# Changing an antibody Fv against an Aureimonas prevent-host-death protein

Target, the prevent-host-death protein from Aureimonas (possibly one domain of it): MFVPKGDEHLTLADCARAKRNCALLIKARGKVPILLEIWEDIKAFERQLMNNDNLDLEVEMALRGAA

Starting Fv: VH: QVQLQESGPGLVKPSETLSLTCTVSGGSISSARYFWGWIRQPPGKGLEWIGSISFRGSTLYNPSLKSRVTISVDTSKNQFSLKMNSMTAADTAVYYCARDELEYVSGGLSLFILALKYWGQGTLVTVSS VL: QSALTQPPSVSGAPGQRVAISCTGSSANIGPGNYFHWYQQLPRTAPKLLIYGNSKRPSGVPDRFSGSQSGTSASLVITGLQPEDEADYFCQSFSFLSLYKVFGTGTKVTVL

Modelled complex:
């Protein structure tokens, strides 16, 4: 499992909502360092979900083979 | 399992600076999903959040205390610390360190959860002559 | 910053149900805020009891439940036990104001 514990039920749509909400907070409150750290964590999480989706597709294609 | 332990003097004279350290064991202080907090409780009274720090050093403070509080982190020692200037009798309290855990949520309001899951035992700080 | 308002005390006999309210104001509690509850037994540190409005950490009995409505929250204890006699604090975090706010605390007495 490449998904962090507690994150296994989260989707790219969940990431998009978190990212939008964090952006609204940054706009409202400024570039507060703790908000920027959370922003970077959301982006890292998004990349992890995208990589897992790509890996799943690669595994499925390998199982099908060019048989 | 993670454990947090406060250390520092139990007695502080009025106008002096309180300095407390929280030592984290059973887990690393360095994680993007954890924030490290200080909370205090005057005897027989409620809880007051003082502030929090990430392992990268980003801080957030209670606005009512911000002018006299500094929270710092030392990742090489797996510790974080509180300094509070200009102590008065009103600052007599049990001081706790705690770990905030960031969790993202599915559906709903799409905001994240920050809950204080692990607490130290607390240390009483008395401000007296 | 205003604390979240809780009743100072509630009481019940063993086996009964008690409810603790936690009232915020719209000025302090923005959209998307979650409520958490901590139990503090005498002379001990607070312990996380309910988080994210209604989630129970491992080891917390299911007789403890939480709910949220607007800027307010409620903790319910059913099947009240003598060991539930403690102080209970709600807590929220406002991303609009960037601070953690605790409730005033409620002492639960088991008669």

The site is mostly helical, with a hydrophobic stretch (Leu25, Ile34, Ile38, Ile42, Phe45) beside acidic Glu37 and Asp41. The heavy chain covers most of it, while the light chain's third loop lies near Leu25 and Arg29.

Numbering is sequential along each chain. Antibody residues are marked heavy or light, and all others belong to the target. Every structure and binding outcome here comes from a computational assessment of predicted interfaces, not from measurement.

## Step 1: heavy leucine 109 to proline, light serine 97 to leucine

Problem: The heavy Leu109 backbone hydrogen-bonds to Asn21, and light Ser97 grazes Arg29. What does replacing both do?

Solution: The pair is predicted to be neutral, so the starting design remains the parent sequence. Proline only brushes Asn21 and the new leucine finds no lasting contact, suggesting that this backbone bond is dispensable.

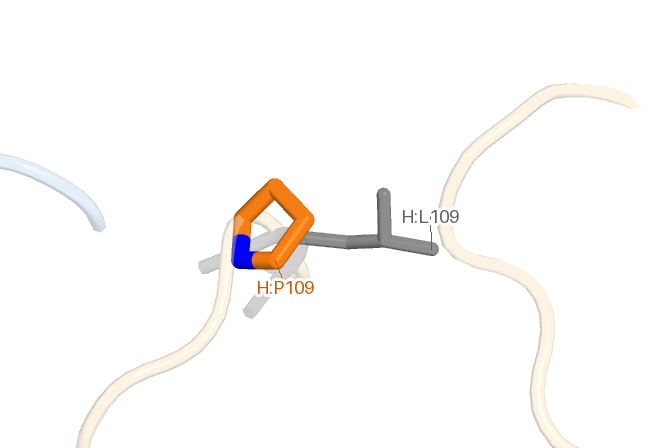
Heavy leucine 109 to proline, with the old side chain gray and the new orange; target residues, blue in other close-ups, are too distant to appear. Throughout, dashed lines are the polar contacts of just the one model drawn; only those that persist from model to model count as bonds in the text.

## Step 2: heavy serine 54 to leucine, heavy arginine 56 to proline

Problem: Heavy Ser54 hydrogen-bonds to Glu37, and heavy Arg56 rests against it. How do nonpolar replacements fare?

Solution: Predicted affinity falls. The variant cannot be placed reliably, but removing polar partners from an acidic residue is a plausible cost.

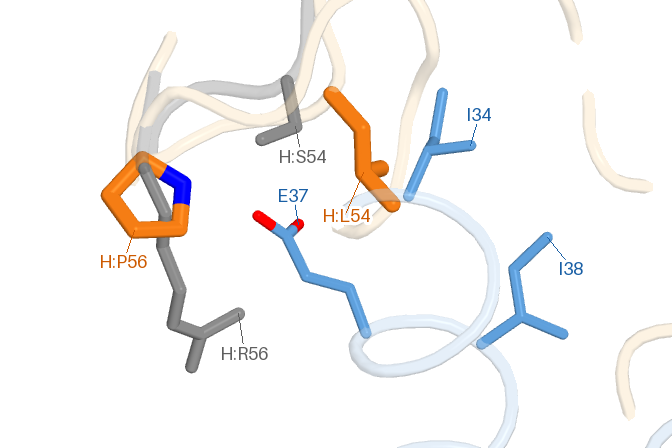
Heavy serine 54 to leucine and heavy arginine 56 to proline, overlaid on the parent pose beside Ile34, Glu37 and Ile38.

## Step 3: heavy alanine 32 to serine, heavy glycine 108 to serine, heavy leucine 111 to glycine

Problem: Heavy Ala32 lies against Asp41 and heavy Leu111 against Asn21, while heavy Gly108 has no stable partner. What follows?

Solution: The modelled interaction gets stronger, and all three changes enter the parent sequence. Heavy Ser32 hydrogen-bonds to Asp41, heavy Ser108 grazes Arg17, and heavy Gly111 skims Ala18 and Asn21. Heavy Phe112 gains packing against Ala18 and Cys22, and heavy Tyr104 bonds to the Ile42 backbone. The new bonds and a better-seated loop may both help, though no change is isolated.

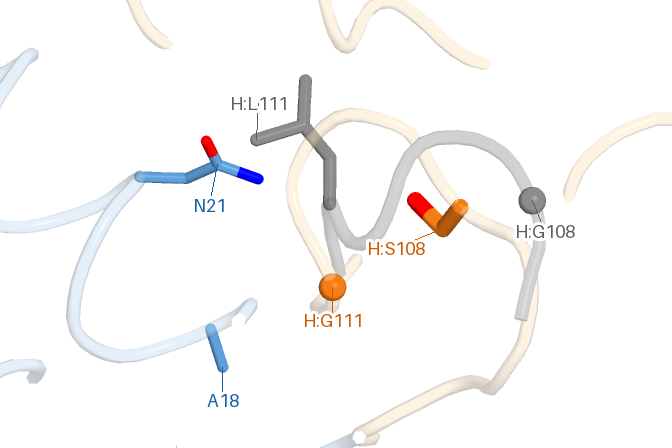
Heavy leucine 111 to glycine and heavy glycine 108 to serine, with Ala18 and Asn21.

## Step 4: heavy leucine 109 to phenylalanine, heavy phenylalanine 112 to proline, light leucine 96 to phenylalanine

Problem: Heavy Phe112 contacts Ala18, Cys22 and Ile38. Heavy Leu109 and light Leu96 make backbone bonds to Asn21 and Arg29, respectively. What does redistributing the aromatic rings do?

Solution: It is predicted to be deleterious. Heavy Pro112 packs only against Ile42, heavy Phe109 loses the Asn21 bond, and heavy Ser32 leaves Asp41. These losses probably outweigh light Phe96's new packing against Asn21 and Leu25.

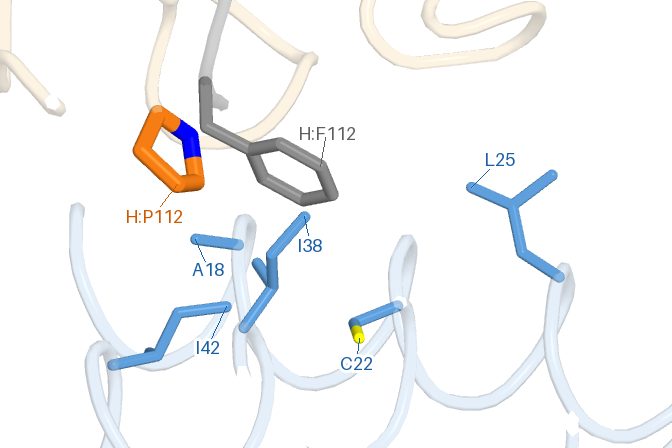
Heavy phenylalanine 112 to proline, with Ala18, Cys22, Ile38 and Ile42.

## Step 5: heavy serines 54 and 106 to tyrosine

Problem: Heavy Ser54 bonds to Glu37, and heavy Ser106 skims Leu10, Asp14 and Arg17. How do larger hydroxyl-bearing residues compare?

Solution: Predicted affinity falls sharply. Heavy Tyr54 bonds to Asp41 and heavy Tyr106 to Asp14, but the antibody shifts. Heavy Ser32 loses its Asp41 bond, and heavy Arg33 its salt bridges to Asp7 and Asp41. The added bulk seems to displace a better polar network.

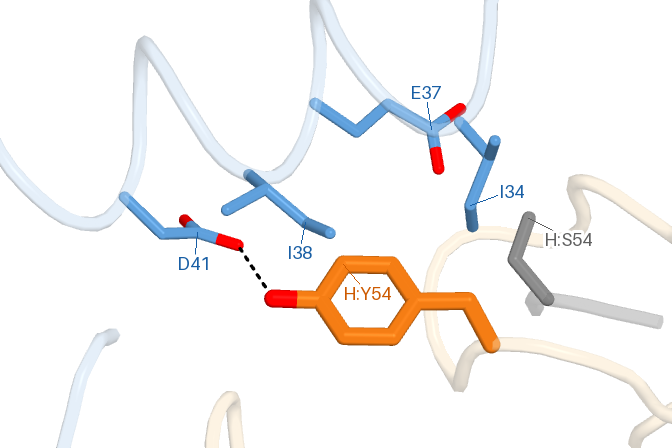
Heavy serine 54 to tyrosine, with Ile34, Glu37, Ile38 and Asp41.

## Step 6: heavy phenylalanine 35 to methionine, heavy leucine 60 to isoleucine

Problem: Heavy Phe35 covers Ile34 and Ile38, and heavy Leu60 grazes Ile34. What happens with other hydrophobic shapes?

Solution: The modelled interaction gets much weaker. Heavy Met35 keeps only Ile34, heavy Ile60 brushes Arg29, and heavy Leu102 loses Ile38. Poorer coverage of Ile38 is a likely cause.

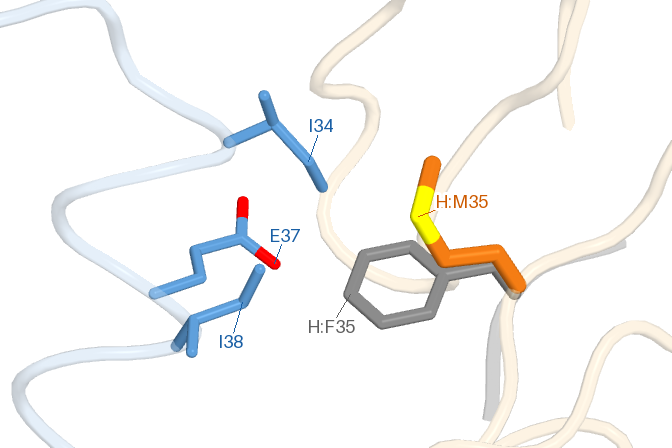
Heavy phenylalanine 35 to methionine, with Ile34, Glu37 and Ile38.

## Step 7: heavy serine 58 to threonine, heavy tyrosine 104 to arginine

Problem: Heavy Ser58 touches Pro33 and Ile34 and bonds to Glu37. Heavy Tyr104 sits among Ala18, Asp41, Ile42 and Phe45, bonding to Asp41 and the Ile42 backbone. What is the effect?

Solution: The pair is predicted to be strongly deleterious. No dependable pose emerges. Arginine may fit the largely hydrophobic pocket poorly, and threonine's methyl could add crowding.

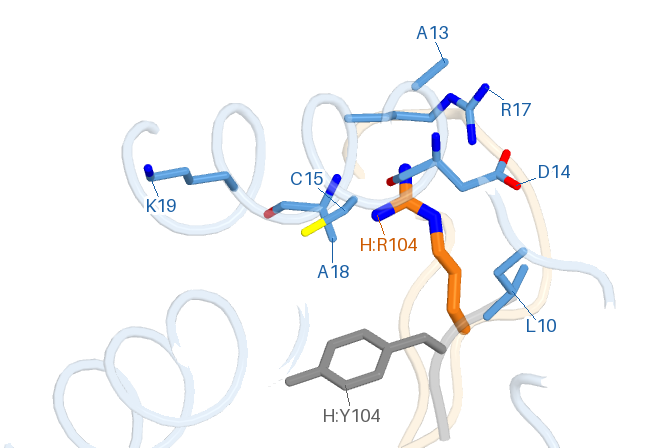
Heavy tyrosine 104 to arginine, overlaid on the parent pose near Leu10, Asp14 and Ala18.

## Step 8: heavy serine 110 to arginine, light phenylalanine 95 to histidine

Problem: The heavy Ser110 backbone bonds to Asn21, and light Phe95 leans on Leu25. How does the interface respond?

Solution: Predicted affinity rises, and both changes join the parent sequence. Heavy Arg110 keeps the bond and adds packing against Asn21, while heavy Leu109 loses its own bond there. Light His95 has no lasting contact, but light Leu96 gains Ala28. The added packing may explain the gain, though either change could be responsible.

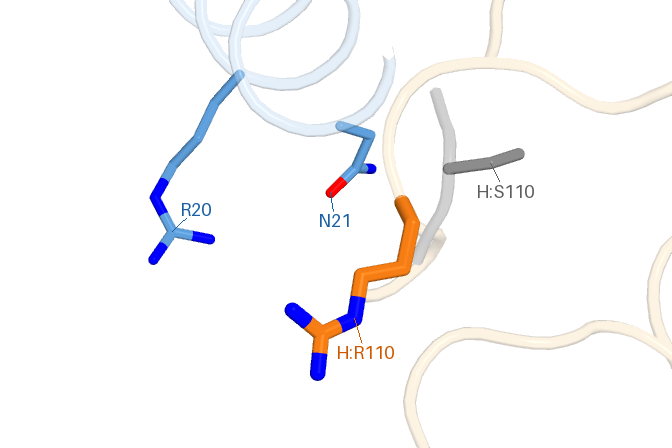
Heavy serine 110 to arginine, with Arg20 and Asn21.

## Step 9: heavy serine 32 to asparagine, light proline 57 to glutamate, light serine 97 to arginine

Problem: Heavy Ser32 bonds to Asp41, light Ser97 rests on Arg29, and light Pro57 has no regular partner. What do longer polar residues bring?

Solution: Predicted affinity drops steeply. The pose moves, heavy Asn32 merely grazes Asp41, and neither new light residue holds a contact. The lost bond may matter, as may repulsion between light Arg97 and Arg29.

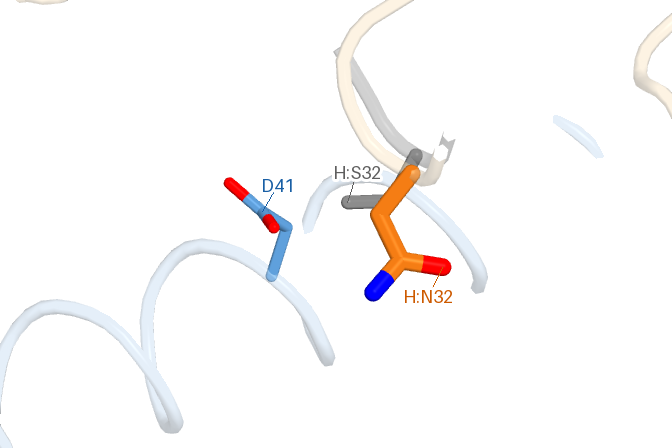
Heavy serine 32 to asparagine, with Asp41.

## Step 10: heavy leucine 60 to phenylalanine, light serine 58 to proline, light leucine 96 to phenylalanine

Problem: Heavy Leu60 meets Ile34 and light Leu96 meets Ala28, while light Ser58 lacks a stable contact. How do three rings fare?

Solution: The modelled interaction weakens greatly. Heavy Phe60 retains Ile34, but light Phe96 only skims Leu25, Ala28 and Arg29, and light Leu98 loses Leu25. Phenylalanine may suit light position 96 poorly, although neither this step nor step 4 isolates it.

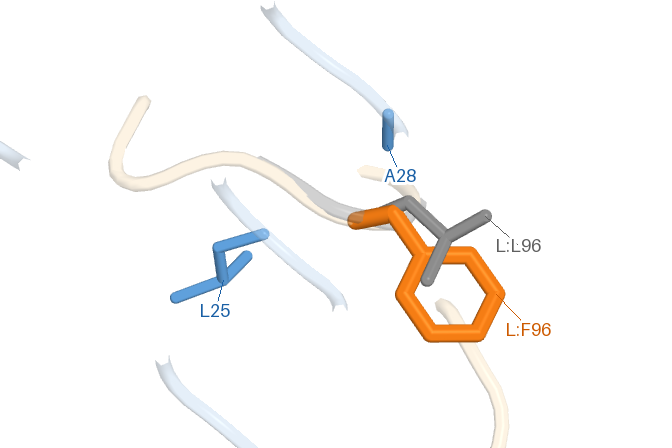
Light leucine 96 to phenylalanine, with Leu25 and Ala28.

## Step 11: heavy serine 54 to arginine, light serine 97 to threonine, light tyrosine 99 to phenylalanine

Problem: Heavy Ser54 bonds to Glu37. Light Ser97 contacts Arg29, which light Tyr99 brushes. What results from this set, with its positive charge near Glu37?

Solution: It is predicted to be highly deleterious, and the pose is uncertain. Taken with steps 2 and 5, this hints that heavy position 54 has little room, whatever the charge.

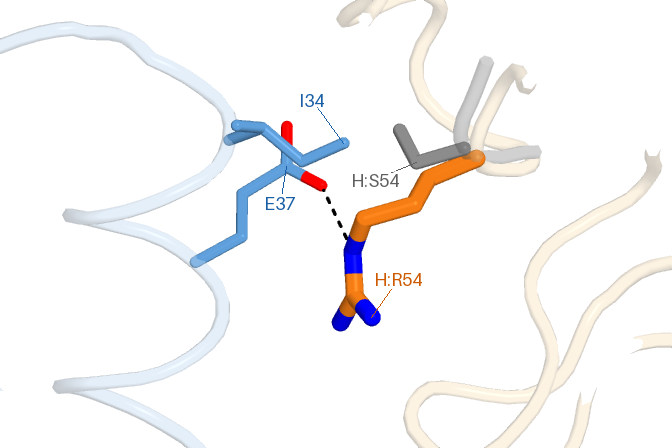
Heavy serine 54 to arginine, with Ile34 and Glu37.

## Step 12: heavy tyrosine 104 to methionine, light leucine 96 to methionine

Problem: Heavy Tyr104 packs and hydrogen-bonds around Asp41 and Ile42, and light Leu96 touches Ala28. What do flexible methionines do?

Solution: Predicted affinity falls a long way, with no reliable placement. Methionine offers neither tyrosine's ring nor its hydroxyl, which probably contributes.

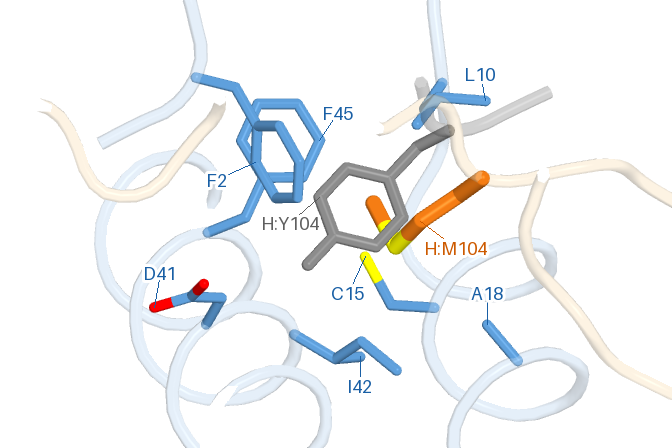
Heavy tyrosine 104 to methionine, with Ala18, Asp41, Ile42 and Phe45.

## Step 13: heavy arginine 33 to lysine, light serine 58 to phenylalanine

Problem: Heavy Arg33 forms salt bridges with Asp7 and Asp41, while light Ser58 has no steady partner. Does the exchange matter?

Solution: It is predicted to be neutral, and the parent sequence stays. Heavy Lys33 keeps only the Asp41 bridge, and light Phe58 reaches Val3. That bridge may suffice, or the new packing may offset losing Asp7.

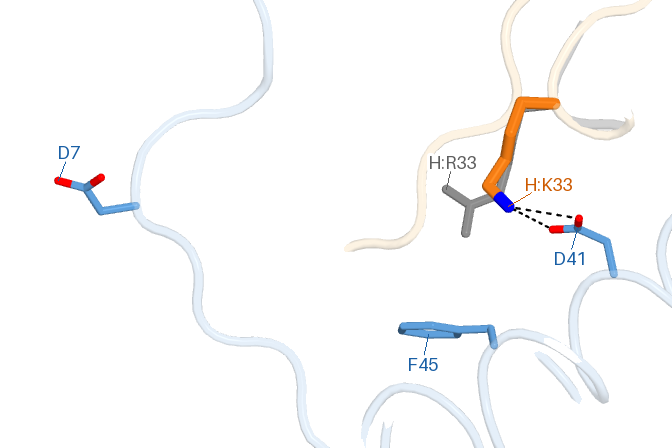
Heavy arginine 33 to lysine, with Asp7, Asp41 and Phe45.

## Step 14: heavy serine 106 to glycine, light tyrosine 99 to asparagine

Problem: Heavy Ser106 lightly touches Leu10, Asp14 and Arg17, and light Tyr99 grazes Arg29. What does shrinking them do?

Solution: The modelled interaction gets far weaker, and no pose is trustworthy. Such faint contacts do not explain this; altered loop shape is one possibility.

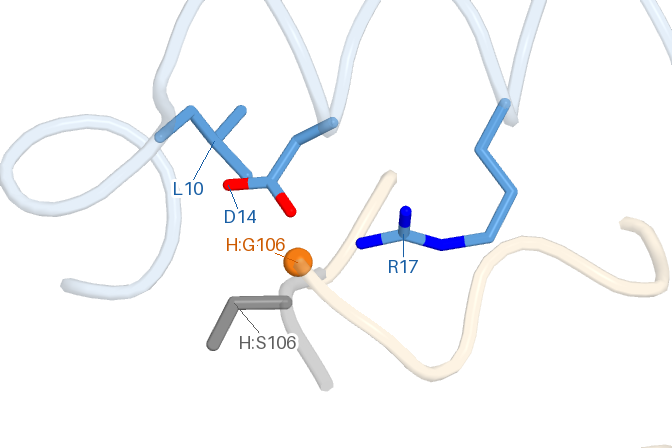
Heavy serine 106 to glycine, with Leu10, Asp14 and Arg17.

## Step 15: heavy arginine 56 to asparagine, heavy tyrosine 104 to lysine, heavy phenylalanine 112 to isoleucine

Problem: Heavy Arg56 lies on Glu37, heavy Tyr104 fills its pocket by Phe45, and heavy Phe112 spans Ala18, Asn21, Cys22, Ile38 and Ile42. How do the replacements compare?

Solution: Together they are predicted to be severely deleterious. The new contacts cannot be assigned confidently, but losing both rings likely strips much of the central packing.

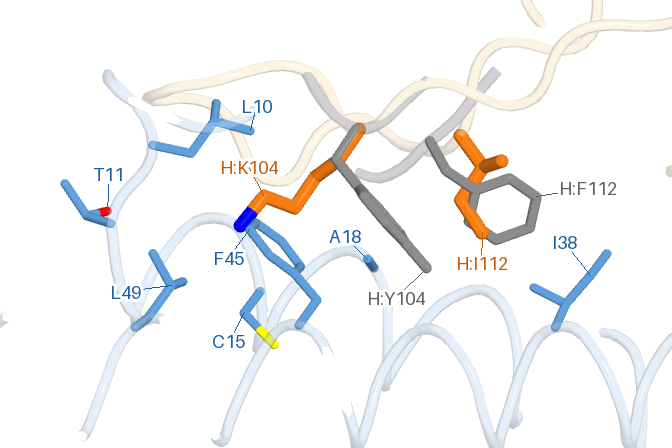
Heavy phenylalanine 112 to isoleucine and heavy tyrosine 104 to lysine, overlaid on the parent pose near Ala18, Ile38 and Phe45.

## Step 16: heavy tyrosine 104 to leucine, heavy valine 105 to arginine, heavy glycine 107 to lysine

Problem: Heavy Tyr104 bonds to Asp41 and Ile42. Heavy Val105 skims Leu10 and Asp14, and heavy Gly107 skims Asp14 and Arg17. What does the recast loop do?

Solution: Predicted affinity falls heavily. Heavy Arg105 gains contacts with Glu8, His9, Leu10 and Asp14, and heavy Lys107 brushes Arg17. However, heavy Leu104 packs only against Leu10 and Phe45, and heavy Ser32 and heavy Arg33 lose their bonds to Asp41. Peripheral gains apparently cannot replace that network.

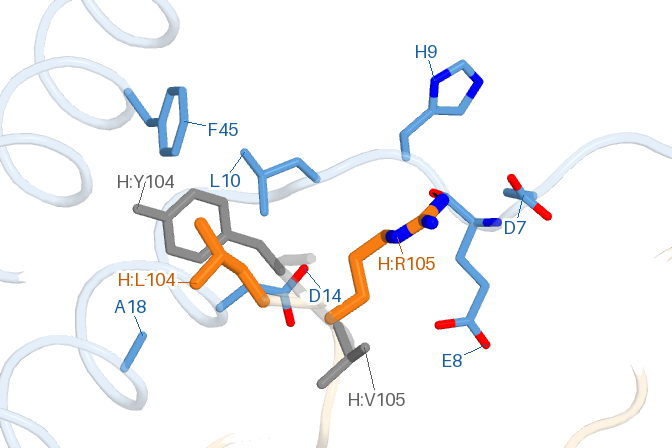
Heavy tyrosine 104 to leucine and heavy valine 105 to arginine, with Glu8, His9, Leu10, Asp14 and Phe45.

## Step 17: heavy valine 105 to tyrosine, light proline 57 to isoleucine

Problem: Heavy Val105 grazes Leu10 and Asp14, and light Pro57 holds no contact. What does extra bulk bring?

Solution: The modelled interaction becomes much weaker. Heavy Tyr105 only brushes Leu10, Asp14 and Arg17, while light Ile57 meets Phe2. These contacts leave the loss unexplained.

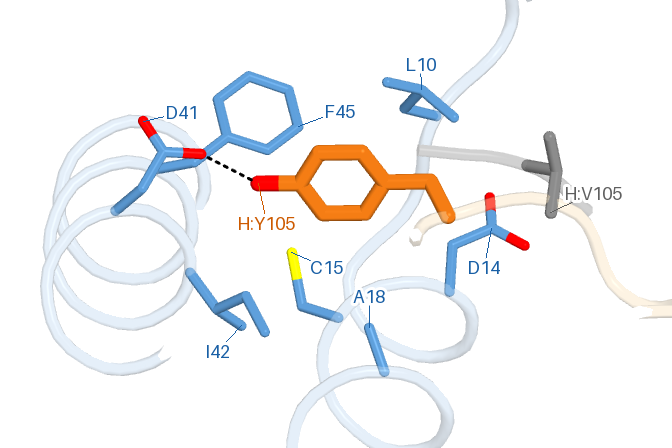
Heavy valine 105 to tyrosine, with Leu10, Asp14, Ala18 and Phe45.

## The resulting design

The best design comes from step 8, with predicted affinity far above the start and a confidently modelled interface. It carries heavy alanine 32 to serine, heavy glycine 108 to serine, heavy serine 110 to arginine, heavy leucine 111 to glycine and light phenylalanine 95 to histidine.

Final Fv: VH: QVQLQESGPGLVKPSETLSLTCTVSGGSISSSRYFWGWIRQPPGKGLEWIGSISFRGSTLYNPSLKSRVTISVDTSKNQFSLKMNSMTAADTAVYYCARDELEYVSGSLRGFILALKYWGQGTLVTVSS VL: QSALTQPPSVSGAPGQRVAISCTGSSANIGPGNYFHWYQQLPRTAPKLLIYGNSKRPSGVPDRFSGSQSGTSASLVITGLQPEDEADYFCQSFSHLSLYKVFGTGTKVTVL

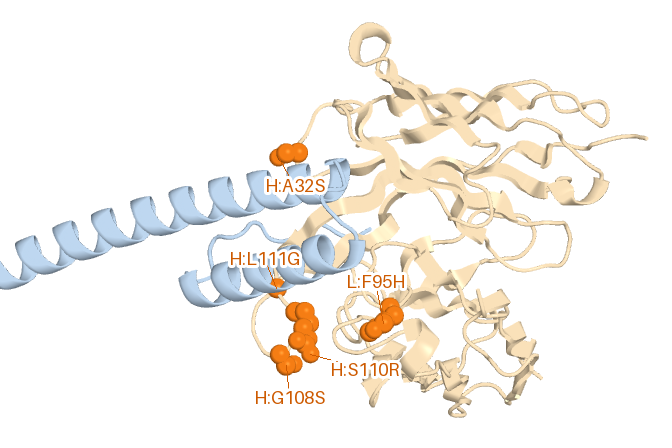
The final complex, with the target pale blue, the antibody pale orange and changed side chains as orange spheres.

## What does this target want from a binder?

The predictions favor an aromatic core: heavy Tyr104 with its ring by Phe45 and its hydroxyl available for bonding, heavy Phe112 spanning Ala18 and Ile38, and heavy Phe35 over Ile34 and Ile38. At the acidic residues they favor small hydrogen-bond donors, with heavy Ser32 at Asp41 and heavy Ser54 and heavy Ser58 at Glu37, plus arginine or lysine at heavy position 33.

Near Asn21, the preferred design has heavy Arg110 beside a minimal heavy Gly111. Light Leu96 and light Leu98 supply aliphatic packing around Ala28, Leu25 and Leu35.

Because every step combines changes, these preferences are inferences. The predictions argue against removing the core rings, enlarging the serines that face acidic residues, or trading the Asp41 network for contacts at the rim. They also caution against assuming that a position with little contact is free to change.